# A minibinder at the helical face of a PIN domain

An exposed glutamate marked one edge of the binding site on this target, a bacterial PIN domain-containing protein. Beside it lay a hydrophobic patch of leucine, isoleucine and phenylalanine, bordered by lysines. The binder was a helical miniprotein of 63 residues.

Target sequence: MSCFLDTHITIWLYEKRLDLLSEKAKQYIEKNDLFISPVVKLEIEYLFEIKKIKDNSETICNFLEKTIDLKIEKSSFPEIIKISLNEKWTRDPFDRIIVAHSKLKDYTLISKDKKINKNYFRTLY

Starting binder sequence: SVVERIKDPNITSEERLEIAKNYLEKKKKEGEKPSLLPMLQVVDYFPPEDQEYLMKEIRELRQ

Predicted structure:
């Protein structure tokens, strides 16, 4: 089976902050193929540019690909955007696209975000 | 645990690699997939060539 990671989960794995993940989230990560939406890579780069994190998106994504086989999921962006137009429960365009991409693939999304958990039933924390 | 054994500052690089290889061989013998998160925690304890070897072995066992 396959699952998506949100931006915070991806960064926490890179930082080796496994203490921030639930046991259930760690079990899913261990037994599923791991994906991020391309917009997660964009959000990581944004966080790097505003100095919220120390490493850029290429460093983070390459390390996680090498160590835990993290992949960037490559579904059609117009199809993802079409679904995202319906995600009106947030004004955060990253979250709209991340959830829309997860819905398109019907994958579990690992996220601690409370709004995401309320609005996508396949969210796991 | 395998993570704690690998992190032991008193062992050599050769011993560290042997611990990791034995863990992977046990998983192979048991027909189980090796865990990714232990290796994530310890990857920096290995020189680059050993990292490449171990990651290749882990990918093969998880297929």
């Amino acid at each position: 089976m396959s699952c998506f990671l949100d931006t915070h989960i991806t960064i926490w794995l890179y930082e080796k902050r496994l203490d921030l993940l639930s046991e259930k989230a760690k079990q899913y990560i261990e037994k599923n193929d791991l994906f991020i939406s391309p917009v997660v890579k964009l959000e990581i780069e944004y966080l790097f540019e505003i100095k919220k994190i120390k490493d850029n998106s290429e460093t983070i994504c390459n390390f996680l690909e090498k160590t835990i086989d993290l992949k960037i999921e490559k579904s059609s962006f117009p199809e993802i955007i079409k679904i995202s137009l319906n995600e009106k429960w947030t004004r955060d365009p990253f979250d709209r696209i991340i959830v829309a991409h997860s819905k398109l693939k019907d994958y579990t999304l690992i996220s601690k975000d409370k709004k995401i958990n309320k609005n996508y039933f396949r969210t796991l924390y | 645990s395998v993570v704690e054994r690998i992190k032991d500052p008193n062992i050599t690089s050769e011993e560290r690699l042997e611990i990791a290889k034995n863990y992977l061989e046990k998983k192979k013998k048991e027909g189980e997939k090796p865990s990714l998160l232990p290796m994530l925690q310890v990857v920096d304890y290995f020189p680059p060539e050993d990292q490449e070897y171990l990651m290749k072995e882990i990918r093969e066992l998880r297929q």

All structures and binding effects described here came from computation, not measurement.

In the starting model, that glutamate, target Glu30, formed hydrogen bonds with the backbone of binder Leu36 and Leu37 at the start of helix 3. This helix laid Leu37, Leu40 and Val43 across the hydrophobic patch, while helix 4 contributed Met55, Arg59 and Arg62. Each round altered the best design so far, called the reference, and was judged against it.

## The contact faces of helices 3 and 4

Round 1 made the substitution R62Y in helix 4, where binder Arg62 had hydrogen-bonded to the backbone of target Glu30. The predicted effect: unfavorable for binding. The variant could not be placed reliably on the target, so its contacts were unknown. Tyrosine may have been a poor replacement for a flexible, positive side chain beside an acidic residue.

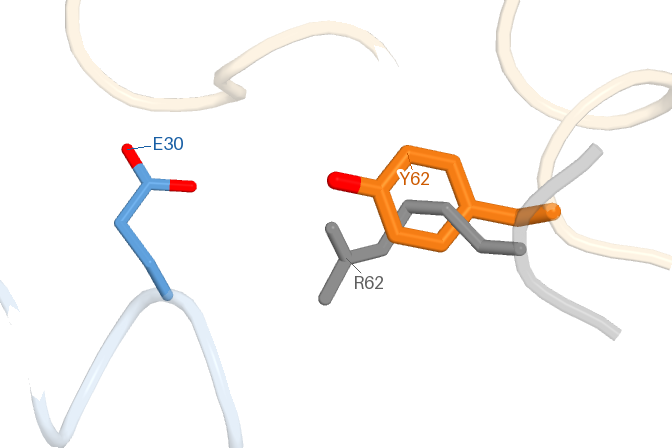
R62Y beside target Glu30, with the old side chain in gray, the new one in orange and the target's residues in blue. Throughout, dashed lines are the polar contacts of just the one model drawn; only those that persist from model to model count as bonds in the text.

Round 2 tried V43L in helix 3, where binder Val43 had rested against target Phe63 and Thr67. Were it adopted, the target would be expected to be held about equally tightly, so valine stayed. Leucine touched only Phe63. Binder Asp44 gained packing against target Lys16 while binder Leu40 lost target Leu13, suggesting that the extra bulk merely redistributed contact.

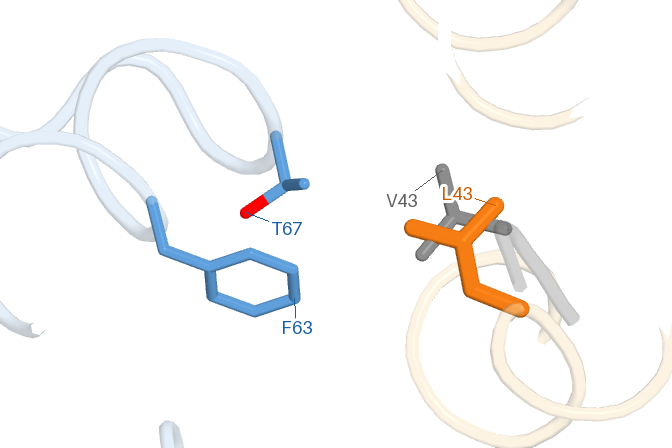
V43L with target Phe63 and Thr67.

Round 3 combined M55Q, E57R and I58T in helix 4. Binder Met55 had leaned on target Thr67, whereas Glu57 and Ile58 had no lasting target contact. Together, the substitutions pushed predicted binding upward, and the variant became the reference. Gln55 lay against target Lys66, and the other two still made no steady contact. A polar amide may have suited this rim, but no single substitution could be credited.

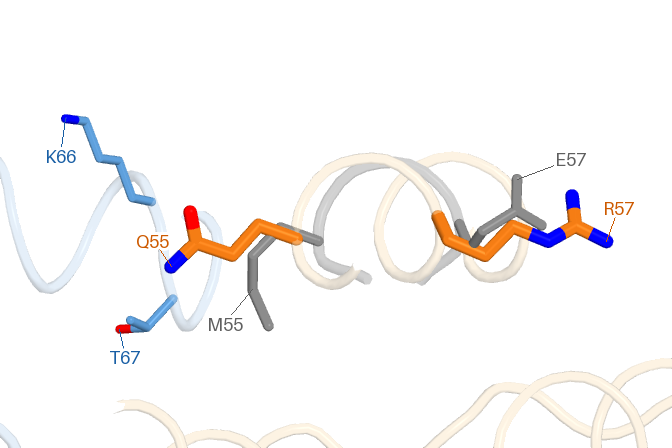
M55Q and E57R with target Lys66 and Thr67.

## Outlying positions and the charged rim

Round 4 introduced K26R in helix 2, where the binder's own Lys26 had no regular partner on the target. Modelled in the complex, the variant seemed no different as a binder and was set aside. Arginine kept the charge and also stayed clear of the target, which probably explained the result.

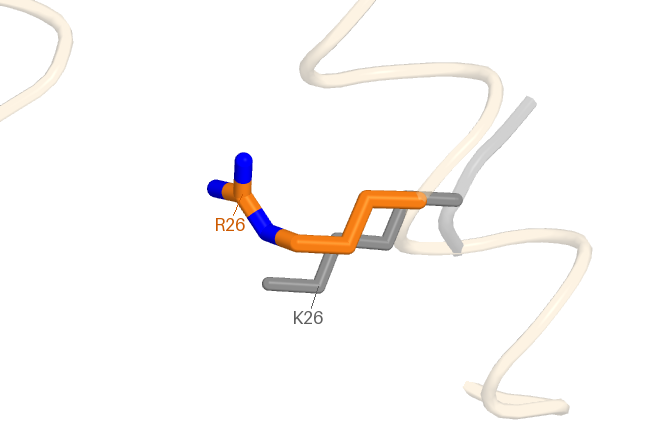
K26R on the binder, with no target residue near enough to draw.

Round 5 tested D44Y, replacing the binder aspartate that formed a salt bridge with target Lys16. The effect on computed binding was detrimental, and Asp44 was retained. Tyrosine reached target Phe63, but the salt bridge was gone. The aromatic contact apparently did not repay the loss of a charge pair at the edge of the patch.

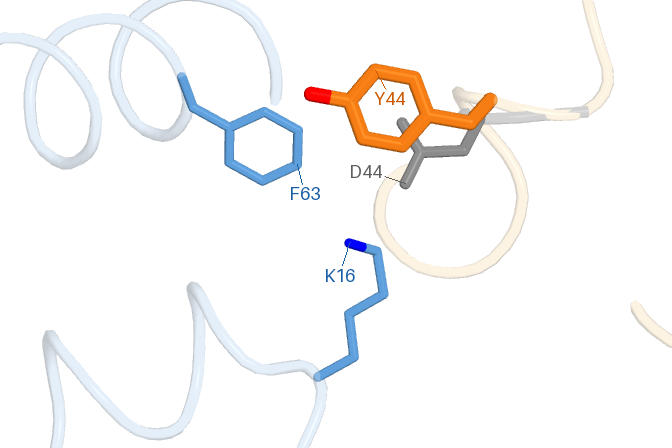
D44Y with target Lys16 and Phe63.

Round 6 placed D8N in a binder loop, where Asp8 had made no consistent contact with the target. The predicted effect: roughly neutral for binding, leaving the reference as it was. Asparagine found no partner either, so this distant charge seemed to matter little.

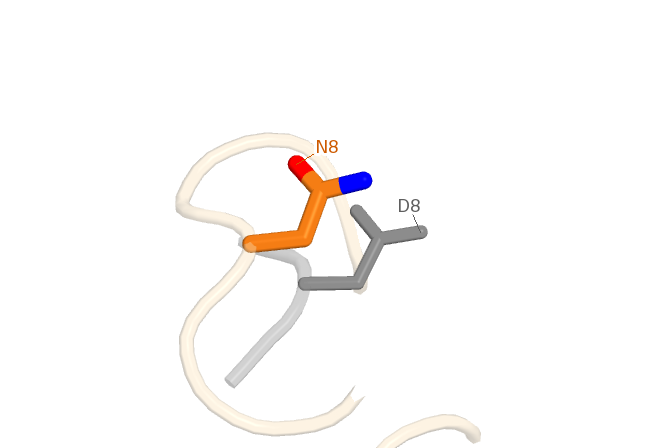
D8N on the binder, with no target residue close enough to show.

## Helix 3 along the hydrophobic patch

Round 7 shortened a central binder side chain with L40V. In the reference, Leu40 touched target Leu13, Phe63, Thr67 and Ile68. With valine adopted, the model indicated, the target would be held about as tightly, and the substitution was not taken up. Val40 kept only Thr67. Binder Met39 gained packing and Gln55 a hydrogen bond with that same threonine, while binder Arg59 lost a salt bridge to target Asp69. These changes may have cancelled out.

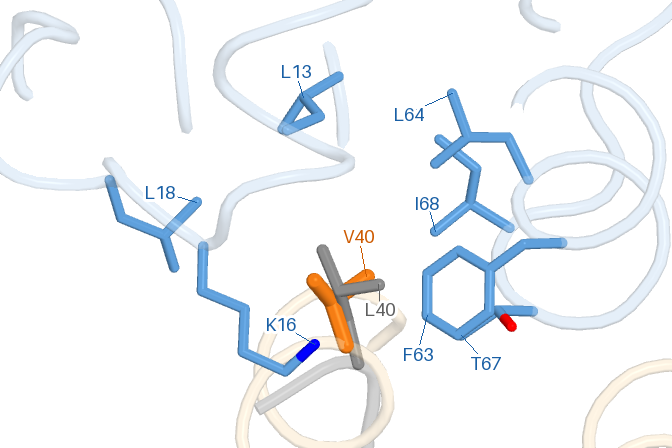
L40V among target residues including Leu13, Phe63, Thr67 and Ile68.

Round 8 made P38I near the start of helix 3, where binder Pro38 had only grazed target Glu30. This pushed predicted binding sharply upward, giving a new reference. Isoleucine itself had no steady target contact, but hydrogen bonds appeared from binder Ser35 to target Glu30 and from binder Gln55 to target Thr67. The benefit was probably indirect: proline restricts the backbone and lacks an amide hydrogen, so replacing it may have let the helix and preceding loop settle better around Glu30.

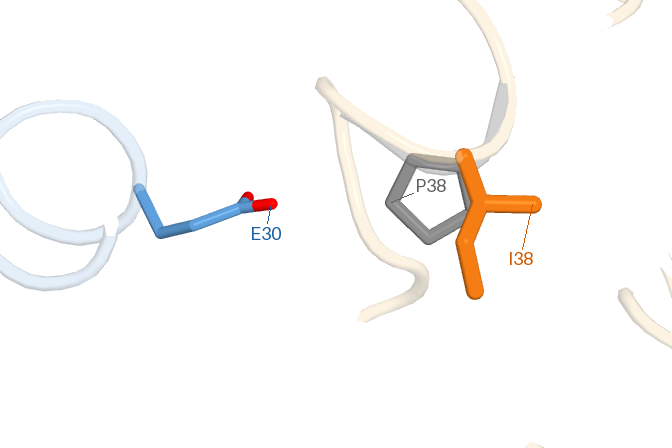
P38I with target Glu30.

Round 9 returned to V43L, with binder Val43 now touching only target Phe63. The variant, modelled with the target, appeared to be a weaker binder and was dropped. Leucine left Phe63 for target Lys66 and Thr67, and binder Gln55 lost its hydrogen bond to Thr67. The bulk tolerated in round 2 seemed to disturb an arrangement that the starting design had lacked.

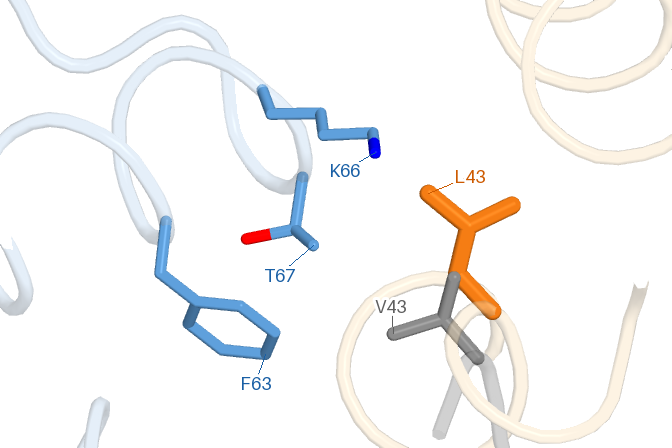
V43L with target Phe63, Lys66 and Thr67.

Round 10 tried Q41Y, where binder Gln41 had lain against target Leu18. Its effect on modelled binding was detrimental, so glutamine stayed. Tyrosine kept Leu18 and added target Lys16, yet the bond from binder Gln55 to target Thr67 disappeared. The ring may have shifted the binder enough to cost an interaction across the site.

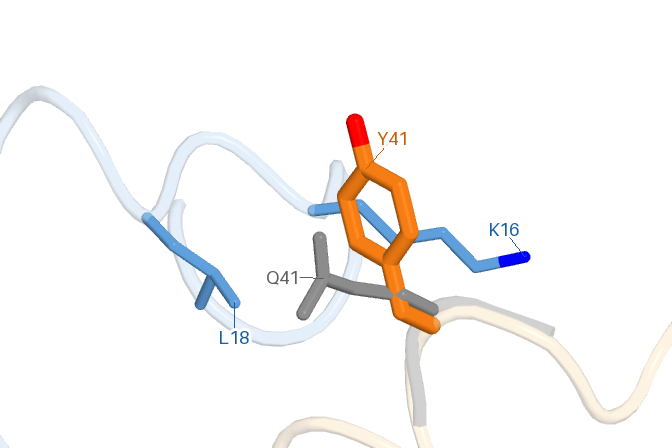
Q41Y with target Lys16 and Leu18.

Round 11 exchanged isomers with L37I. Binder Leu37 had contacted target Leu18, Lys26 and Glu30, with its backbone hydrogen-bonded to Glu30. The computed effect: about neutral for binding, and leucine was kept. Isoleucine lost Lys26 but preserved the rest, suggesting that the backbone bond and hydrophobic cover of Leu18 mattered more than the exact branching.

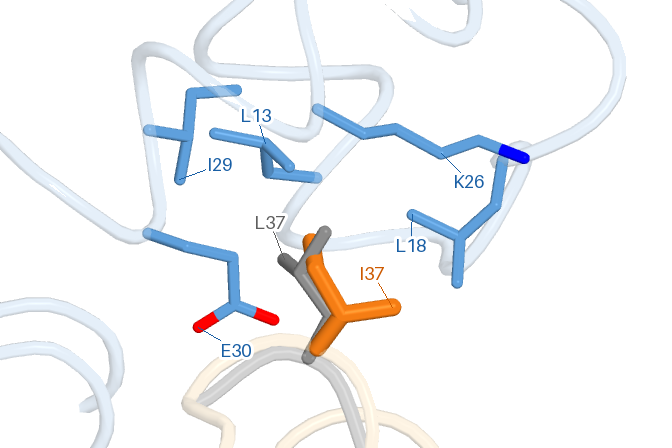
L37I with target Leu13, Leu18, Lys26, Ile29 and Glu30.

Round 12 introduced L40E, where binder Leu40 still sat among target Leu13, Phe63, Thr67 and Ile68. Had it been adopted, the target would have been held far more weakly, according to the prediction. Glutamate traded Leu13 for contact with target Lys16, without forming a salt bridge, and binder Gln55 lost its bond to Thr67. The likely cost was stripping water from a carboxylate in largely nonpolar surroundings.

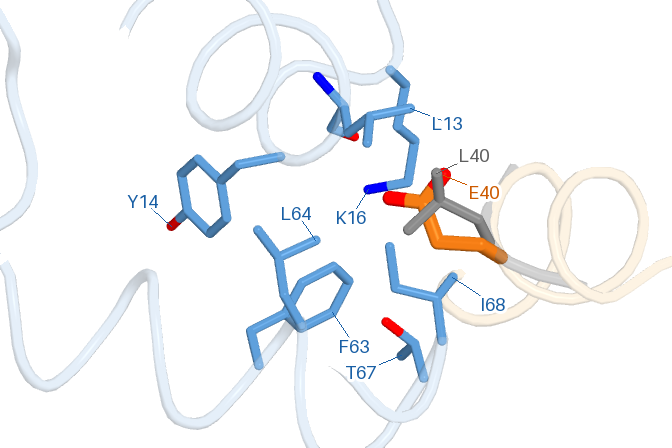
L40E among target residues including Leu13, Lys16, Phe63, Thr67 and Ile68.

Round 13 made V43K at the binder valine that met target Phe63. The substitution drove computed binding steeply downward and was discarded. Lysine touched Phe63 and target Thr67, and the hydrogen bond from binder Gln55 was again lost. Leucine had cost the same bond in round 9 with a smaller penalty, so charge beside the phenyl ring plausibly added to the crowding.

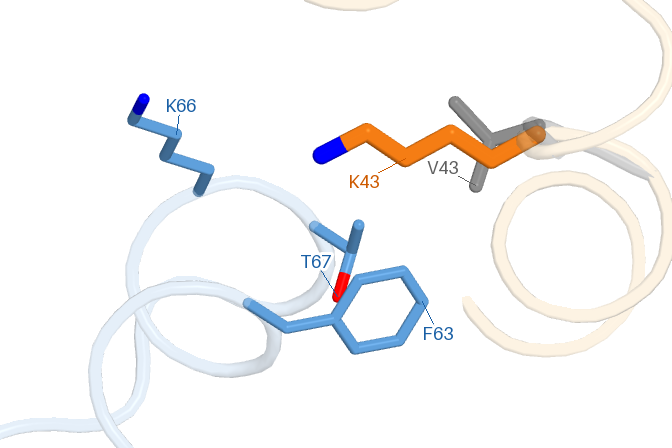
V43K with target Phe63, Lys66 and Thr67.

## Around target Thr67

Round 14 tested Q55W. Binder Gln55 had rested on target Lys66 and hydrogen-bonded to Thr67. In the modelled complex the variant was seemingly a weaker binder, and it was not kept. Tryptophan lay against Thr67 without that bond, binder Leu40 lost touch with Thr67, and binder Arg59 gained packing against target Asp69. A slim polar partner appeared to suit the threonine hydroxyl better than a broad ring did.

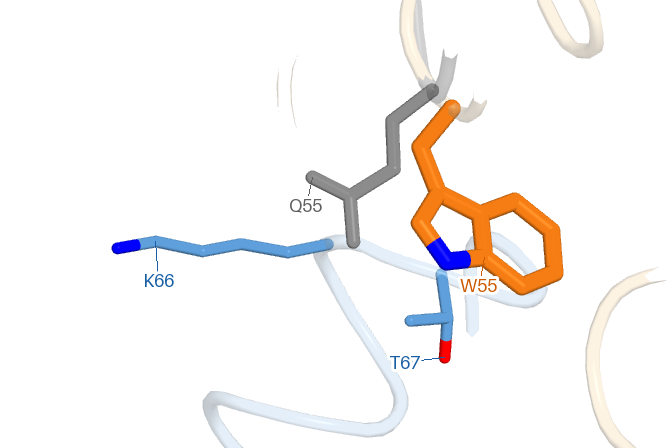
Q55W with target Lys66 and Thr67.

Round 15 repeated L40V, now in a binder carrying Ile38, with Leu40 contacting target Leu13, Phe63, Thr67 and Ile68. The effect on predicted binding was favorable, and the variant became the reference. Valine only brushed those residues and target Lys16, so the contacts did not explain the gain. Since the same substitution had been neutral in round 7, a smaller side chain perhaps helped only once P38I had adjusted the seating of the helix.

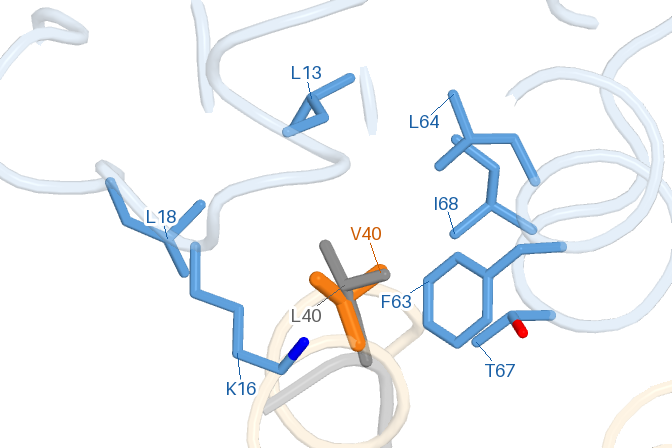
L40V amid target residues including Leu13, Lys16, Phe63, Thr67 and Ile68.

## Across the site, from target Lys16 to Glu30

Round 16 combined L37I, V43L and D44E. Binder Leu37 had touched target Leu18, Lys26 and Glu30, Val43 had met target Phe63, and Asp44 had paired with target Lys16. The predicted joint effect: unfavorable for binding, so none was carried forward. Ile37 again lost Lys26, Leu43 added target Thr67, and Glu44 kept the salt bridge while also lying against Lys16. Round 9 made Leu43 a plausible cause, although its share here could not be separated.

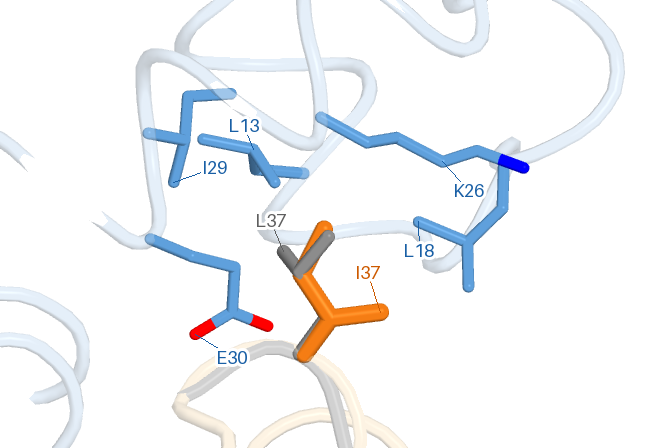
L37I beside target Leu13, Leu18, Lys26, Ile29 and Glu30.

Round 17 brought together V40S, Q41N and R62Q. Binder Val40 had skimmed the patch, Gln41 had touched target Leu18, and Arg62 had held target Glu30 through a salt bridge and a hydrogen bond to its backbone. Were the set adopted, the target would be expected to be held far more weakly, so the reference stood.

Ser40 hydrogen-bonded to target Thr67, and Asn41 bonded to the backbone of target Lys16 while touching Lys16 and Leu18. However, Gln62 had no steady contact, binder Leu37 lost both Leu18 and its backbone bond to Glu30, and binder Gln55 lost its bond to Thr67. The new polar contacts seemingly could not offset the loosened hold around Glu30.

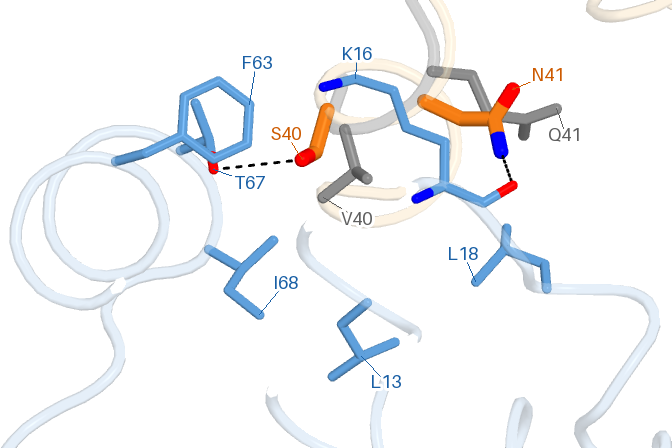
V40S and Q41N with target residues including Lys16, Leu18 and Thr67.

Round 18 joined L37A, V40E and R62A. Binder Leu37 and Arg62 had both engaged target Glu30, with Leu37 also covering target Leu18 and Lys26, while Val40 sat lightly on the patch. The set pushed predicted binding far downward and was rejected. No dependable bound arrangement emerged from which to read contacts. Trimming two contacting side chains while adding a charge already disfavored in round 12 offered a likely explanation, without isolating any one cause.

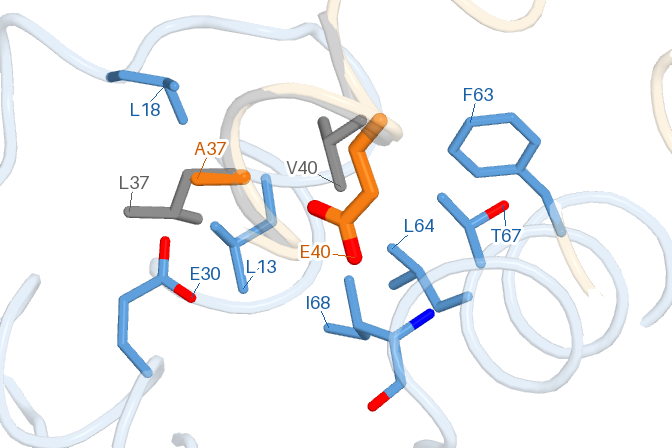
L37A and V40E laid onto the reference's pose, with target residues including Leu18, Glu30, Phe63 and Ile68.

## The interface as a whole

The best design was the reference established in round 15, carrying P38I, L40V, M55Q, E57R and I58T. It was predicted to bind far better than the starting design, and its interface was modelled with confidence.

Final binder sequence: SVVERIKDPNITSEERLEIAKNYLEKKKKEGEKPSLLIMVQVVDYFPPEDQEYLQKRTRELRQ

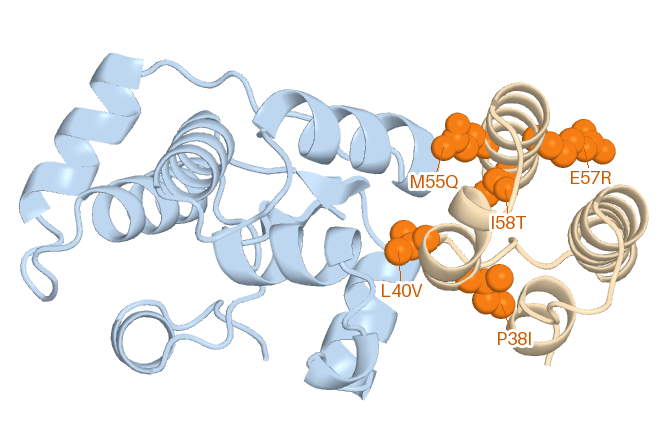
The whole final complex, with the target in pale blue, the binder in pale orange and side chains that differ from the start as orange spheres.

The predictions favored a binder that surrounded target Glu30, using Ser35, the backbone of Leu36 and Leu37, and the long, positive Arg62. Isoleucine was preferred to proline at binder position 38, apparently for its influence on that arrangement. Over the hydrophobic patch they favored aliphatic side chains of modest size: binder Leu36 against target Ile68, leucine or isoleucine at 37 against target Leu18, a lightly touching valine at 40, and valine at 43 against target Phe63. Binder Gln41 also lay against target Leu18.

At the rim, the favored design offered polar partners, with binder Asp44 paired to target Lys16, Gln55 to target Thr67, and Arg59 to target Glu65 and Asp69. The predictions argued against charge at binder positions 40 and 43, extra bulk at 43 once Gln55 was bonded to Thr67, and aromatic rings at 41, 44, 55 or 62. Overall, they favored a compact nonpolar center with its surrounding hydrogen bonds and salt bridges intact.